The target is a phosphopantetheine-binding protein from Streptomyces.

Target sequence: MPLNSARFELTQVRADILSLLGEHIPVQEGVPDDEDLSARGLTSMAIVALIYSIEDHFEVEIPESQMQLRNFLTVKGITEIVLANQR

Starting nanobody, numbered sequentially along the chain: EVQLVESGGGLVQPGGSLRLSCAASGRTLSDGLMGWYRQAPGKGRELVAGINLISGSTGYADSVKGRFTISRDNAKNTLYLQMNSLRPEDTAVYYCAFRVLIVDEEYLIWTLYWGQGTLVTVSS

Co-folded model of the target and the binder:
């Protein structure tokens, strides 16, 4: 049983998501979980790059049923997707 | 339209080396996931090596670790597989694959492109 099979707690998932987001938008002064990230300049192309980073970092596969741009517009939405697809 | 053209396959003796190329057209290799797959006669297609085009992170099947190296040349829009210390069990058709996330209105759609394949035969 690998140490990484129960990989990430909510607090760590959120922290890692903010770190990944920081490569694309300002996050230094905090980001409310339900803030629309497009208001901070998160573009659809940045969302694409973010998805590659999320799948790589968390070692998850996001199902096609969750692949809508709106699902990646909040820290809460991204966090929920990662938590739901960890295995 | 994205097209992938593999080259560099051939007949080589055990212990030899080959370098496979996958020339891409229709899209710059700036994002997405690329990889080399192989299919031996009578077997399923298996992933050999992969690269994340944004991060540069690479991964290899256990059977080829230490012998094969995936790389890319952005100026030539080309993916490579350097194959060293070749063994008879490496005999297969090798395919280049490009997996990229395409925005279609509100949806994000995984799109997978394949090359035609290039035959590698390792035999005395």
């Amino acid at each position: 049983m690998p140490l990484n099979s129960a990989r990430f707690e909510l607090t760590q998932v959120r922290a890692d998501i903010l770190s990944l987001l920081g490569e694309h938008i300002p996050v230094q002064e905090g980001v409310p979980d339900d803030e629309d990230l497009s208001a901070r300049g998160l573009t659809s192309m940045a969302i694409v790059a973010l998805i590659y980073s999320i799948e790589d970092h968390f070692e998850v596969e996001i199902p096609e049923s969750q692949m809508q741009l709106r699902n990646f517009l909040t820290v809460k939405g991204i966090t929920e997707i990662v938590l739901a697809n960890q295995r | 339209e994205v097209q992938l053209v593999e080259s560099g396959g051939g007949l080589v003796q055990p212990g030899g080396s080959l370098r496979l190329s996958c020339a891409a057209s229709g899209r710059t290799l700036s994002d997405g996931l690329m990889g080399w797959y192989r299919q031996a006669p009578g077997k399923g297609r298996e992933l050999v090596a992969g690269i994340n085009l944004i991060s540069g992170s690479t991964g290899y099947a256990d059977s080829v670790k230490g012998r094969f190296t995936i790389s890319r040349d952005n100026a030539k829009n080309t993916l490579y597989l350097q194959m060293n210390s070749l063994r008879p069990e490496d005999t297969a058709v090798y395919y280049c694959a490009f997996r990229v996330l395409i925005v279609d209105e509100e949806y994000l759609i995984w799109t997978l492109y394949w090359g035609q394949g290039t035959l590698v035969t390792v035999s005395s």

All structures and effects below are computed predictions, not experimental measurements.

## Mutant 1

Problem: Should V103T+Y107L bind worse than the starting design, our first reference?

Solution: Yes, it is predicted to bind worse. In CDR3, Val103 grazes the target's Ser44, Val48 and Leu69, and Tyr107 rests against its Gln68. The mutant has no reliable pose, so whether the added hydroxyl or the lost ring matters is unclear.

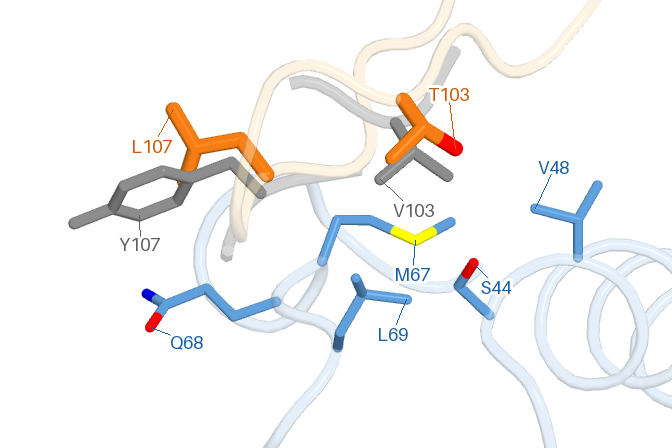
Y107L and V103T near the target's Val48, Gln68 and Leu69, with old side chains gray, new ones orange and target residues blue. In every panel, a dashed line is a polar contact in that particular model; the discussion ignores those that don't recur across predictions.

## Mutant 2

Problem: Is G32E+V100Q enhancing, neutral or detrimental?

Solution: Strongly detrimental to predicted affinity. Gly32 in CDR1 and Val100 in CDR3 both skim the target's Tyr52. Longer polar side chains may fit poorly beside that ring, though the model finds no convincing complex to inspect.

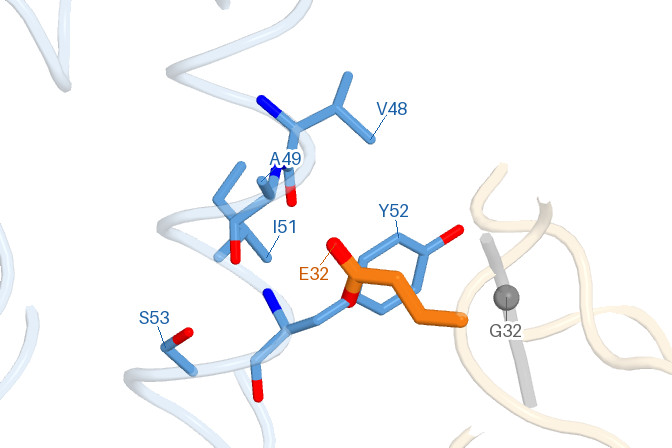
G32E laid onto the earlier design's pose, near the target's Ala49 and Tyr52.

## Mutant 3

Problem: Could G32I+W110I boost binding?

Solution: No, predicted binding falls sharply, and the pose becomes uncertain. CDR3's Trp110 lies against the target's Tyr52 and Met67, a span isoleucine probably cannot cover. Giving the binder's Gly32 a side chain may also contribute.

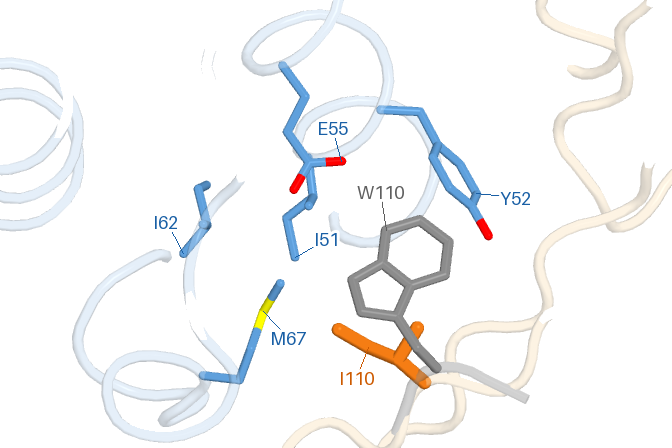
W110I near the target's Tyr52 and Met67.

## Mutant 4

Problem: Would L108Y+W110Y tighten or loosen the grip?

Solution: Loosen it greatly, the model predicts, with no trustworthy pose. CDR3's Leu108 nestles against the target's Met67, Leu69 and Phe72 and shares a backbone hydrogen bond with Met67. Tyrosine may be too bulky and polar there, or too small to replace the binder's Trp110.

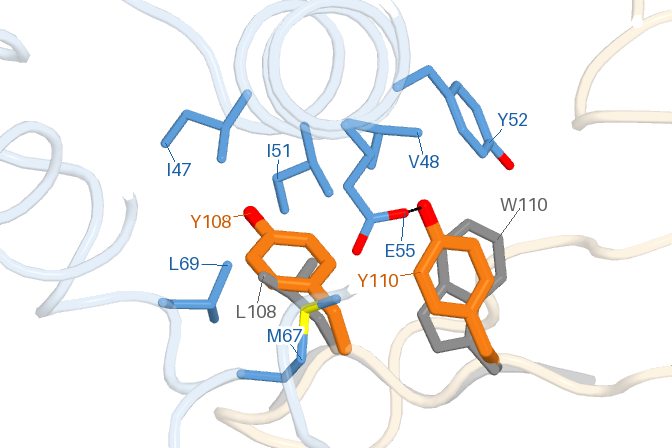
L108Y and W110Y near the target's Tyr52, Met67 and Leu69.

## Mutant 5

Problem: Would you keep D31T+Y107N or drop it?

Solution: Either way; predicted binding hardly shifts, and the reference stays. In CDR1, Thr31 leans on the target's Tyr52 as Asp31 did. The binder's Asn107 only brushes Gln68 and Met67, while its Ser55 and Ser57 gain hydrogen bonds to the target's Asp56. The ring at 107 seems dispensable, unless those bonds mask its loss.

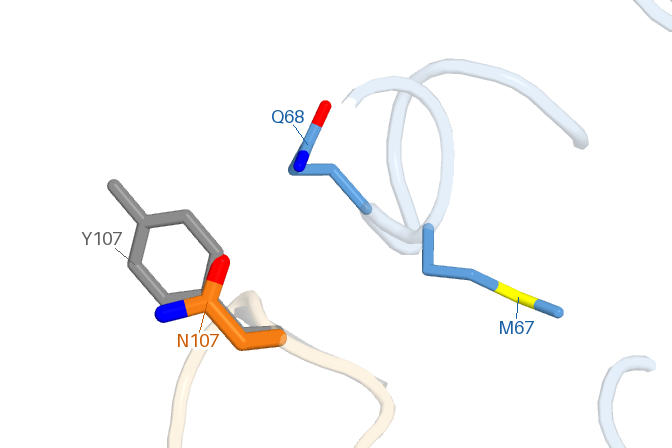
Y107N beside the target's Met67 and Gln68.

## Mutant 6

Problem: Does N52Y+T111I reduce affinity?

Solution: No, predicted affinity rises, and this becomes the reference. CDR2's Asn52 hardly reaches the target's Tyr52 and Asp56, whereas the new tyrosine packs against both. The binder's Asp31 and Ser57 gain hydrogen bonds to those two residues, respectively. The ring's broader surface is a plausible cause, but CDR3's Ile111, with no lasting target contact, could help indirectly.

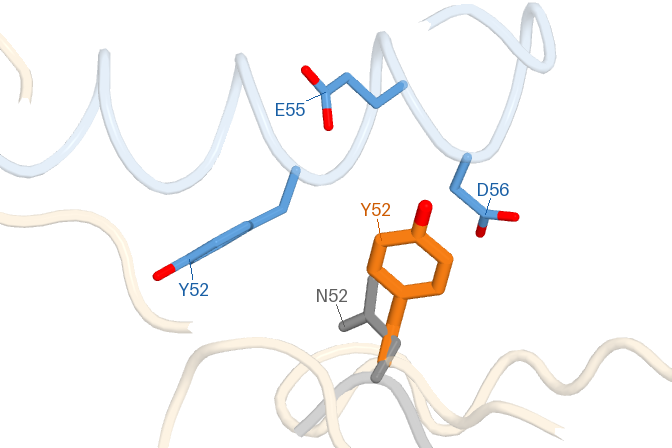
N52Y beside the target's Tyr52 and Asp56.

## Mutant 7

Problem: Should D31F+S55P bind worse than the reference?

Solution: Yes, far worse by prediction. The binder's Phe31 still touches the target's Tyr52 but cannot make aspartate's hydrogen bond. Pro55 gives up serine's light contact with the target's Asp56 and may distort CDR2. The binder's Leu33 and Leu108 also lose their packing against Tyr52 and Gln68, respectively.

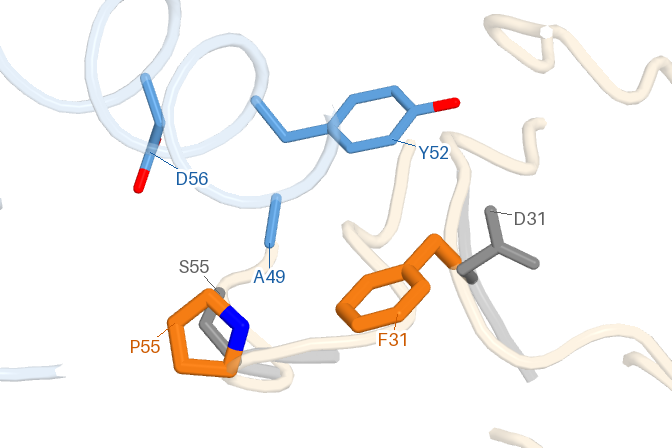
D31F and S55P near the target's Tyr52 and Asp56.

## Mutant 8

Problem: How would you classify G32Y+E106N: enhancing, neutral or detrimental?

Solution: Highly detrimental to computed affinity. CDR3's Asn106 retains glutamate's backbone hydrogen bond with the target's Leu69. The binder's Tyr32 now presses on the target's Tyr52, but Asp31 and Leu33 lose hold of it, and Ser55 gains a bond to the target's Asp56. The new ring may be displacing its CDR1 neighbours.

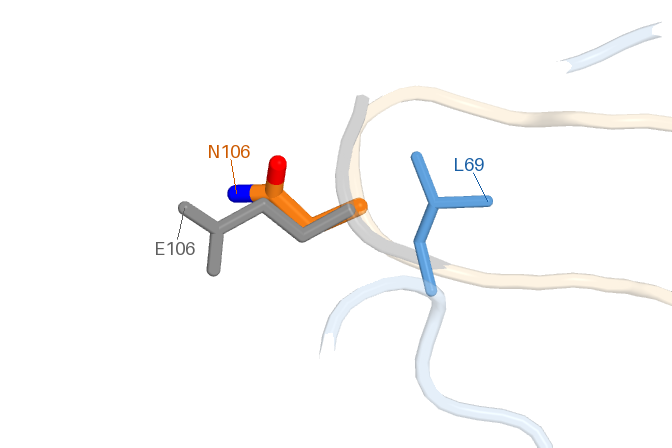
E106N beside the target's Leu69.

## Mutant 9

Problem: Could G50K+E105G strengthen binding?

Solution: Yes, predicted binding improves, and both substitutions carry forward. CDR2 position 50 has no persistent target contact before or after, and CDR3 position 105 still just grazes the target's Leu69. The binder's Leu33 and Leu108 even lose packing against Tyr52 and Gln68, so contacts don't explain the gain. A more positive binder might suit this acidic target.

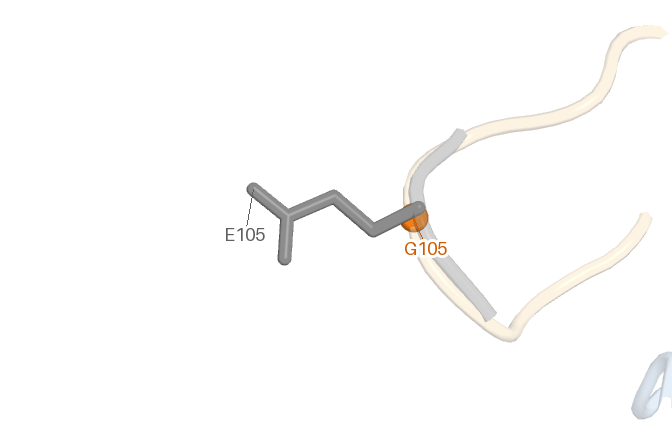
E105G, with no target residue close enough to draw.

## Mutant 10

Problem: Would G32V+V100I tighten or loosen the hold on the target?

Solution: Loosen it considerably, according to the prediction. Both binder positions still only skim the target's Tyr52, and Asp31 loses its hydrogen bond to that residue. Such modest changes explain little, though CDR1 may need glycine's small size or flexibility.

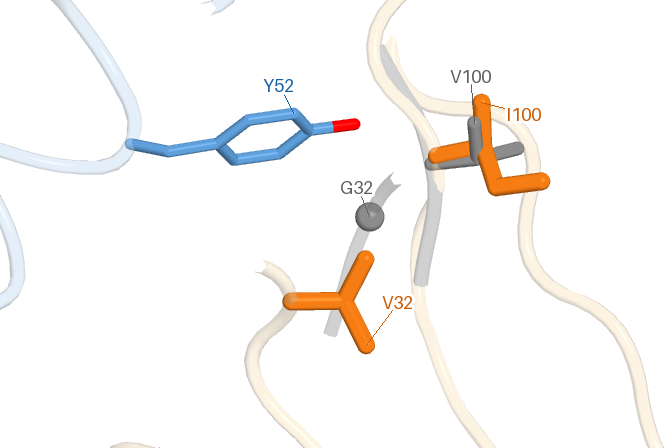
G32V and V100I beside the target's Tyr52.

## Mutant 11

Problem: Is G32P+Y52W one to keep or drop?

Solution: Drop it; predicted binding suffers badly. The binder's Trp52 leaves the target's Tyr52, lying against Asp56, Glu59 and Glu61 and hydrogen bonding to the Glu55 backbone. The binder's Pro32 meets Tyr52 and Asp56, and its Lys50 forms a salt bridge with Glu61, but its Asp31 and Ser57 lose their hydrogen bonds. The binder appears to shift into a poorer arrangement despite the new contacts.

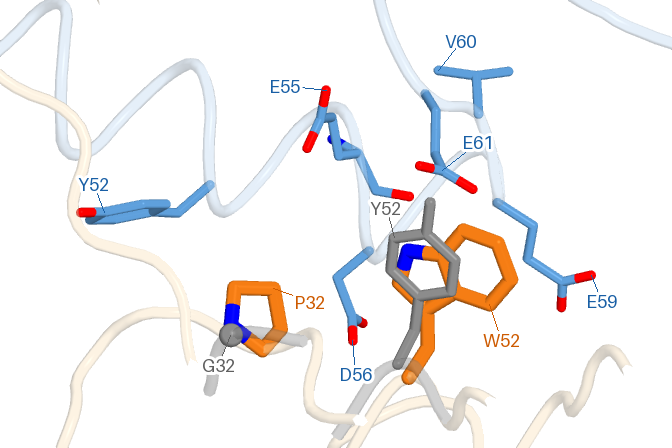
Y52W and G32P near the target's Tyr52, Asp56 and Glu61, with the old binder laid onto the new pose.

## Mutant 12

Problem: Does S57N+V103F lower affinity?

Solution: Yes, predicted affinity drops steeply. CDR2's Asn57 preserves serine's hydrogen bond to the target's Asp56, and the binder's Phe103 packs against Ser44, Val48 and Leu69, which valine merely grazed. The contacts don't account for the loss, although the large ring may be an awkward fit.

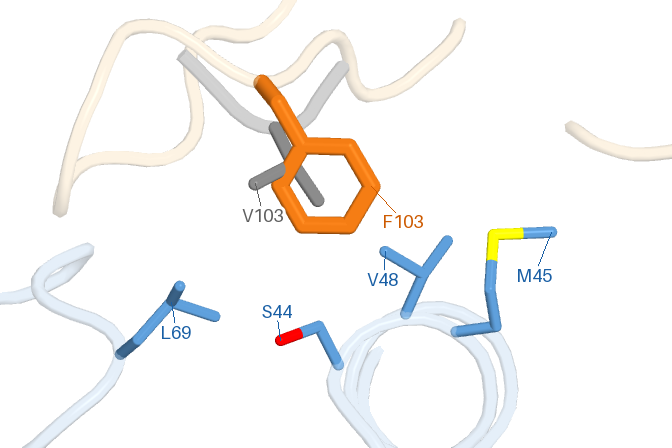
V103F near the target's Ser44, Val48 and Leu69.

## Mutant 13

Problem: Should we expect S57D+L101K to bind worse than the reference?

Solution: Yes, much worse, and no dependable pose emerges. CDR3's Leu101 sits against the target's Val48, Ile51, Tyr52 and Met67, a greasy patch where burying lysine's charge is probably costly. The binder's Asp57 could also repel the target's Asp56, to which serine hydrogen bonded.

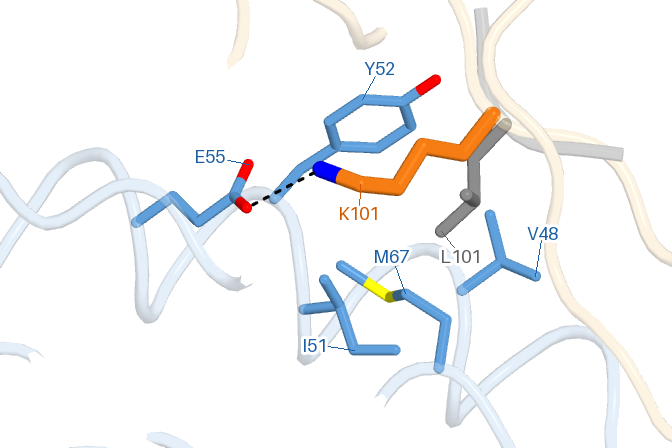
L101K near the target's Val48, Ile51, Tyr52 and Met67.

## Mutant 14

Problem: Does Y52K+R99H count as enhancing, neutral or detrimental?

Solution: Detrimental, in the model. The binder's Lys52 gains a salt bridge with the target's Asp56 but stops packing against its Tyr52. In CDR3, His99 trades arginine's salt bridge with the target's Glu55 for a faint touch on Tyr52, and the binder's Asp31 loses its hydrogen bond. The new charge pair apparently cannot cover these losses.

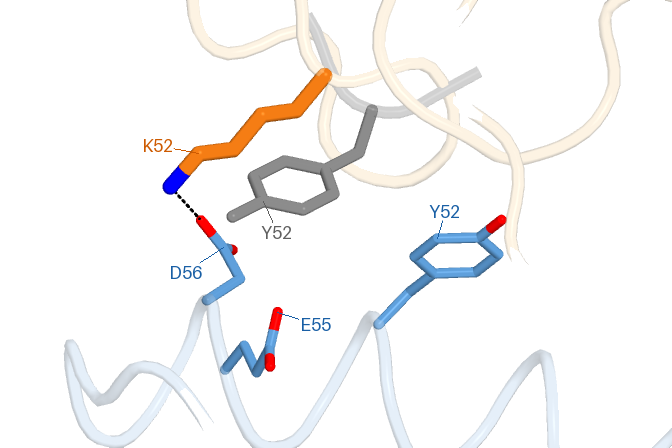
Y52K near the target's Tyr52 and Asp56.

## Mutant 15

Problem: Could D31E+E106V improve binding?

Solution: No, predicted binding stays level, and the reference stands. The binder's Glu31 loses aspartate's hold on the target's Tyr52, while its Leu108 regains contact with Gln68. Val106 keeps the hydrogen bond with the target's Leu69, which uses only backbone atoms and so can survive a side-chain swap.

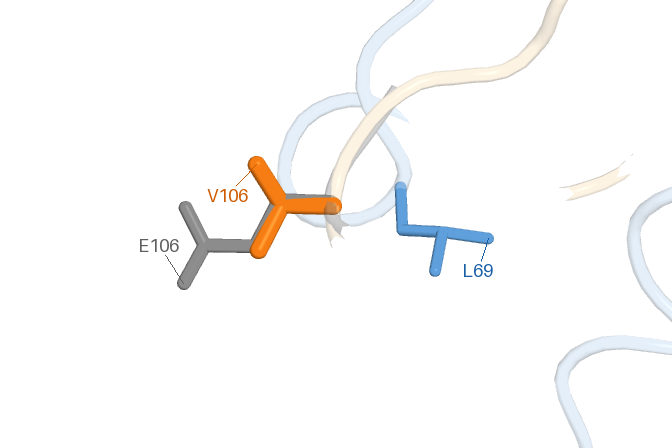
E106V beside the target's Leu69.

## Mutant 16

Problem: Would L29P+L112N make the grip tighter or looser?

Solution: Tighter, the model predicts, making this the new reference. Neither position 29 in CDR1 nor 112 in CDR3 stays in contact with the target, before or after. The binder even loses the Asp31 hydrogen bond to Tyr52 and the Arg99 salt bridge to Glu55. Contacts leave the gain unexplained; loop shape may play a part.

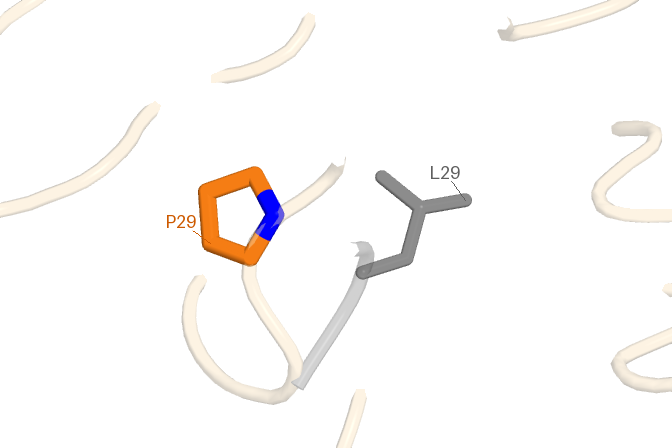
L29P, with no target residue near enough to show.

## Mutant 17

Problem: Would you keep or drop V100M+L108I?

Solution: Drop it; predicted binding weakens. The binder's Met100 skims the target's Tyr52 as valine did. Ile108 keeps leucine's contacts with the target's Ile51, Met67, Leu69 and Phe72 but misses Ile47, while the binder's Trp110 gains a backbone hydrogen bond to Glu64. Isoleucine branches closer to the backbone and may fill this pocket less well.

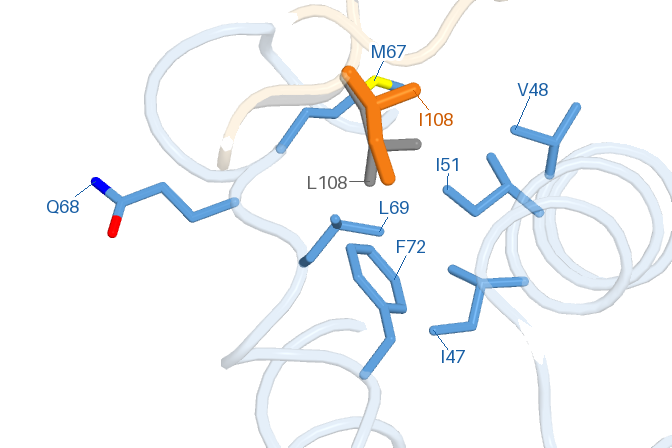
L108I among the target's Ile47, Ile51, Met67, Leu69 and Phe72.

## What the target wants

The best design is mutant 16, carrying L29P+G50K+N52Y+E105G+T111I+L112N. It has a confidently modelled interface and is predicted to bind far better than the start.

Final sequence: EVQLVESGGGLVQPGGSLRLSCAASGRTPSDGLMGWYRQAPGKGRELVAKIYLISGSTGYADSVKGRFTISRDNAKNTLYLQMNSLRPEDTAVYYCAFRVLIVDGEYLIWINYWGQGTLVTVSS

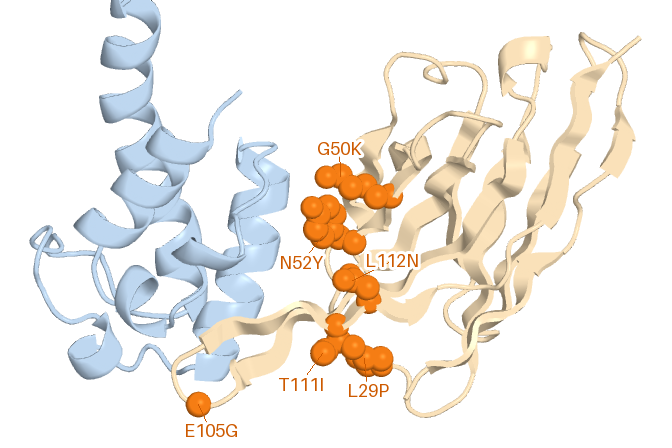
The final complex, with the target pale blue, the binder pale orange and side chains that differ from the start as orange spheres.

Every mutant pairs two substitutions, so lessons about single positions are inferences. The predictions favor a hydrophobic CDR3 core: Leu101 against the target's helical Val48, Ile51 and Tyr52, Leu108 in the pocket running from Ile47 to Phe72, and the broad Trp110 ring across Tyr52 and Met67. Backbone hydrogen bonds from binder positions 101, 106 and 108 hold the loop to the target's Tyr52, Leu69 and Met67, respectively.

In CDR2, the predictions favor tyrosine at 52, covering the target's Tyr52 and Asp56, and a small, neutral hydrogen-bond donor at 57, where serine meets Asp56. Binder positions 31, 106 and 107 tolerate some changes, and substitutions with little or no target contact can accompany predicted gains.

The predictions argue against replacing the binder's Gly32, since every mutant that does so fares far worse. They also favor keeping valine at 100 and 103, avoiding charge at 101 and leaving the shapes of Leu108 and Trp110 alone. Extra contacts from a larger side chain are no guarantee of better predicted binding.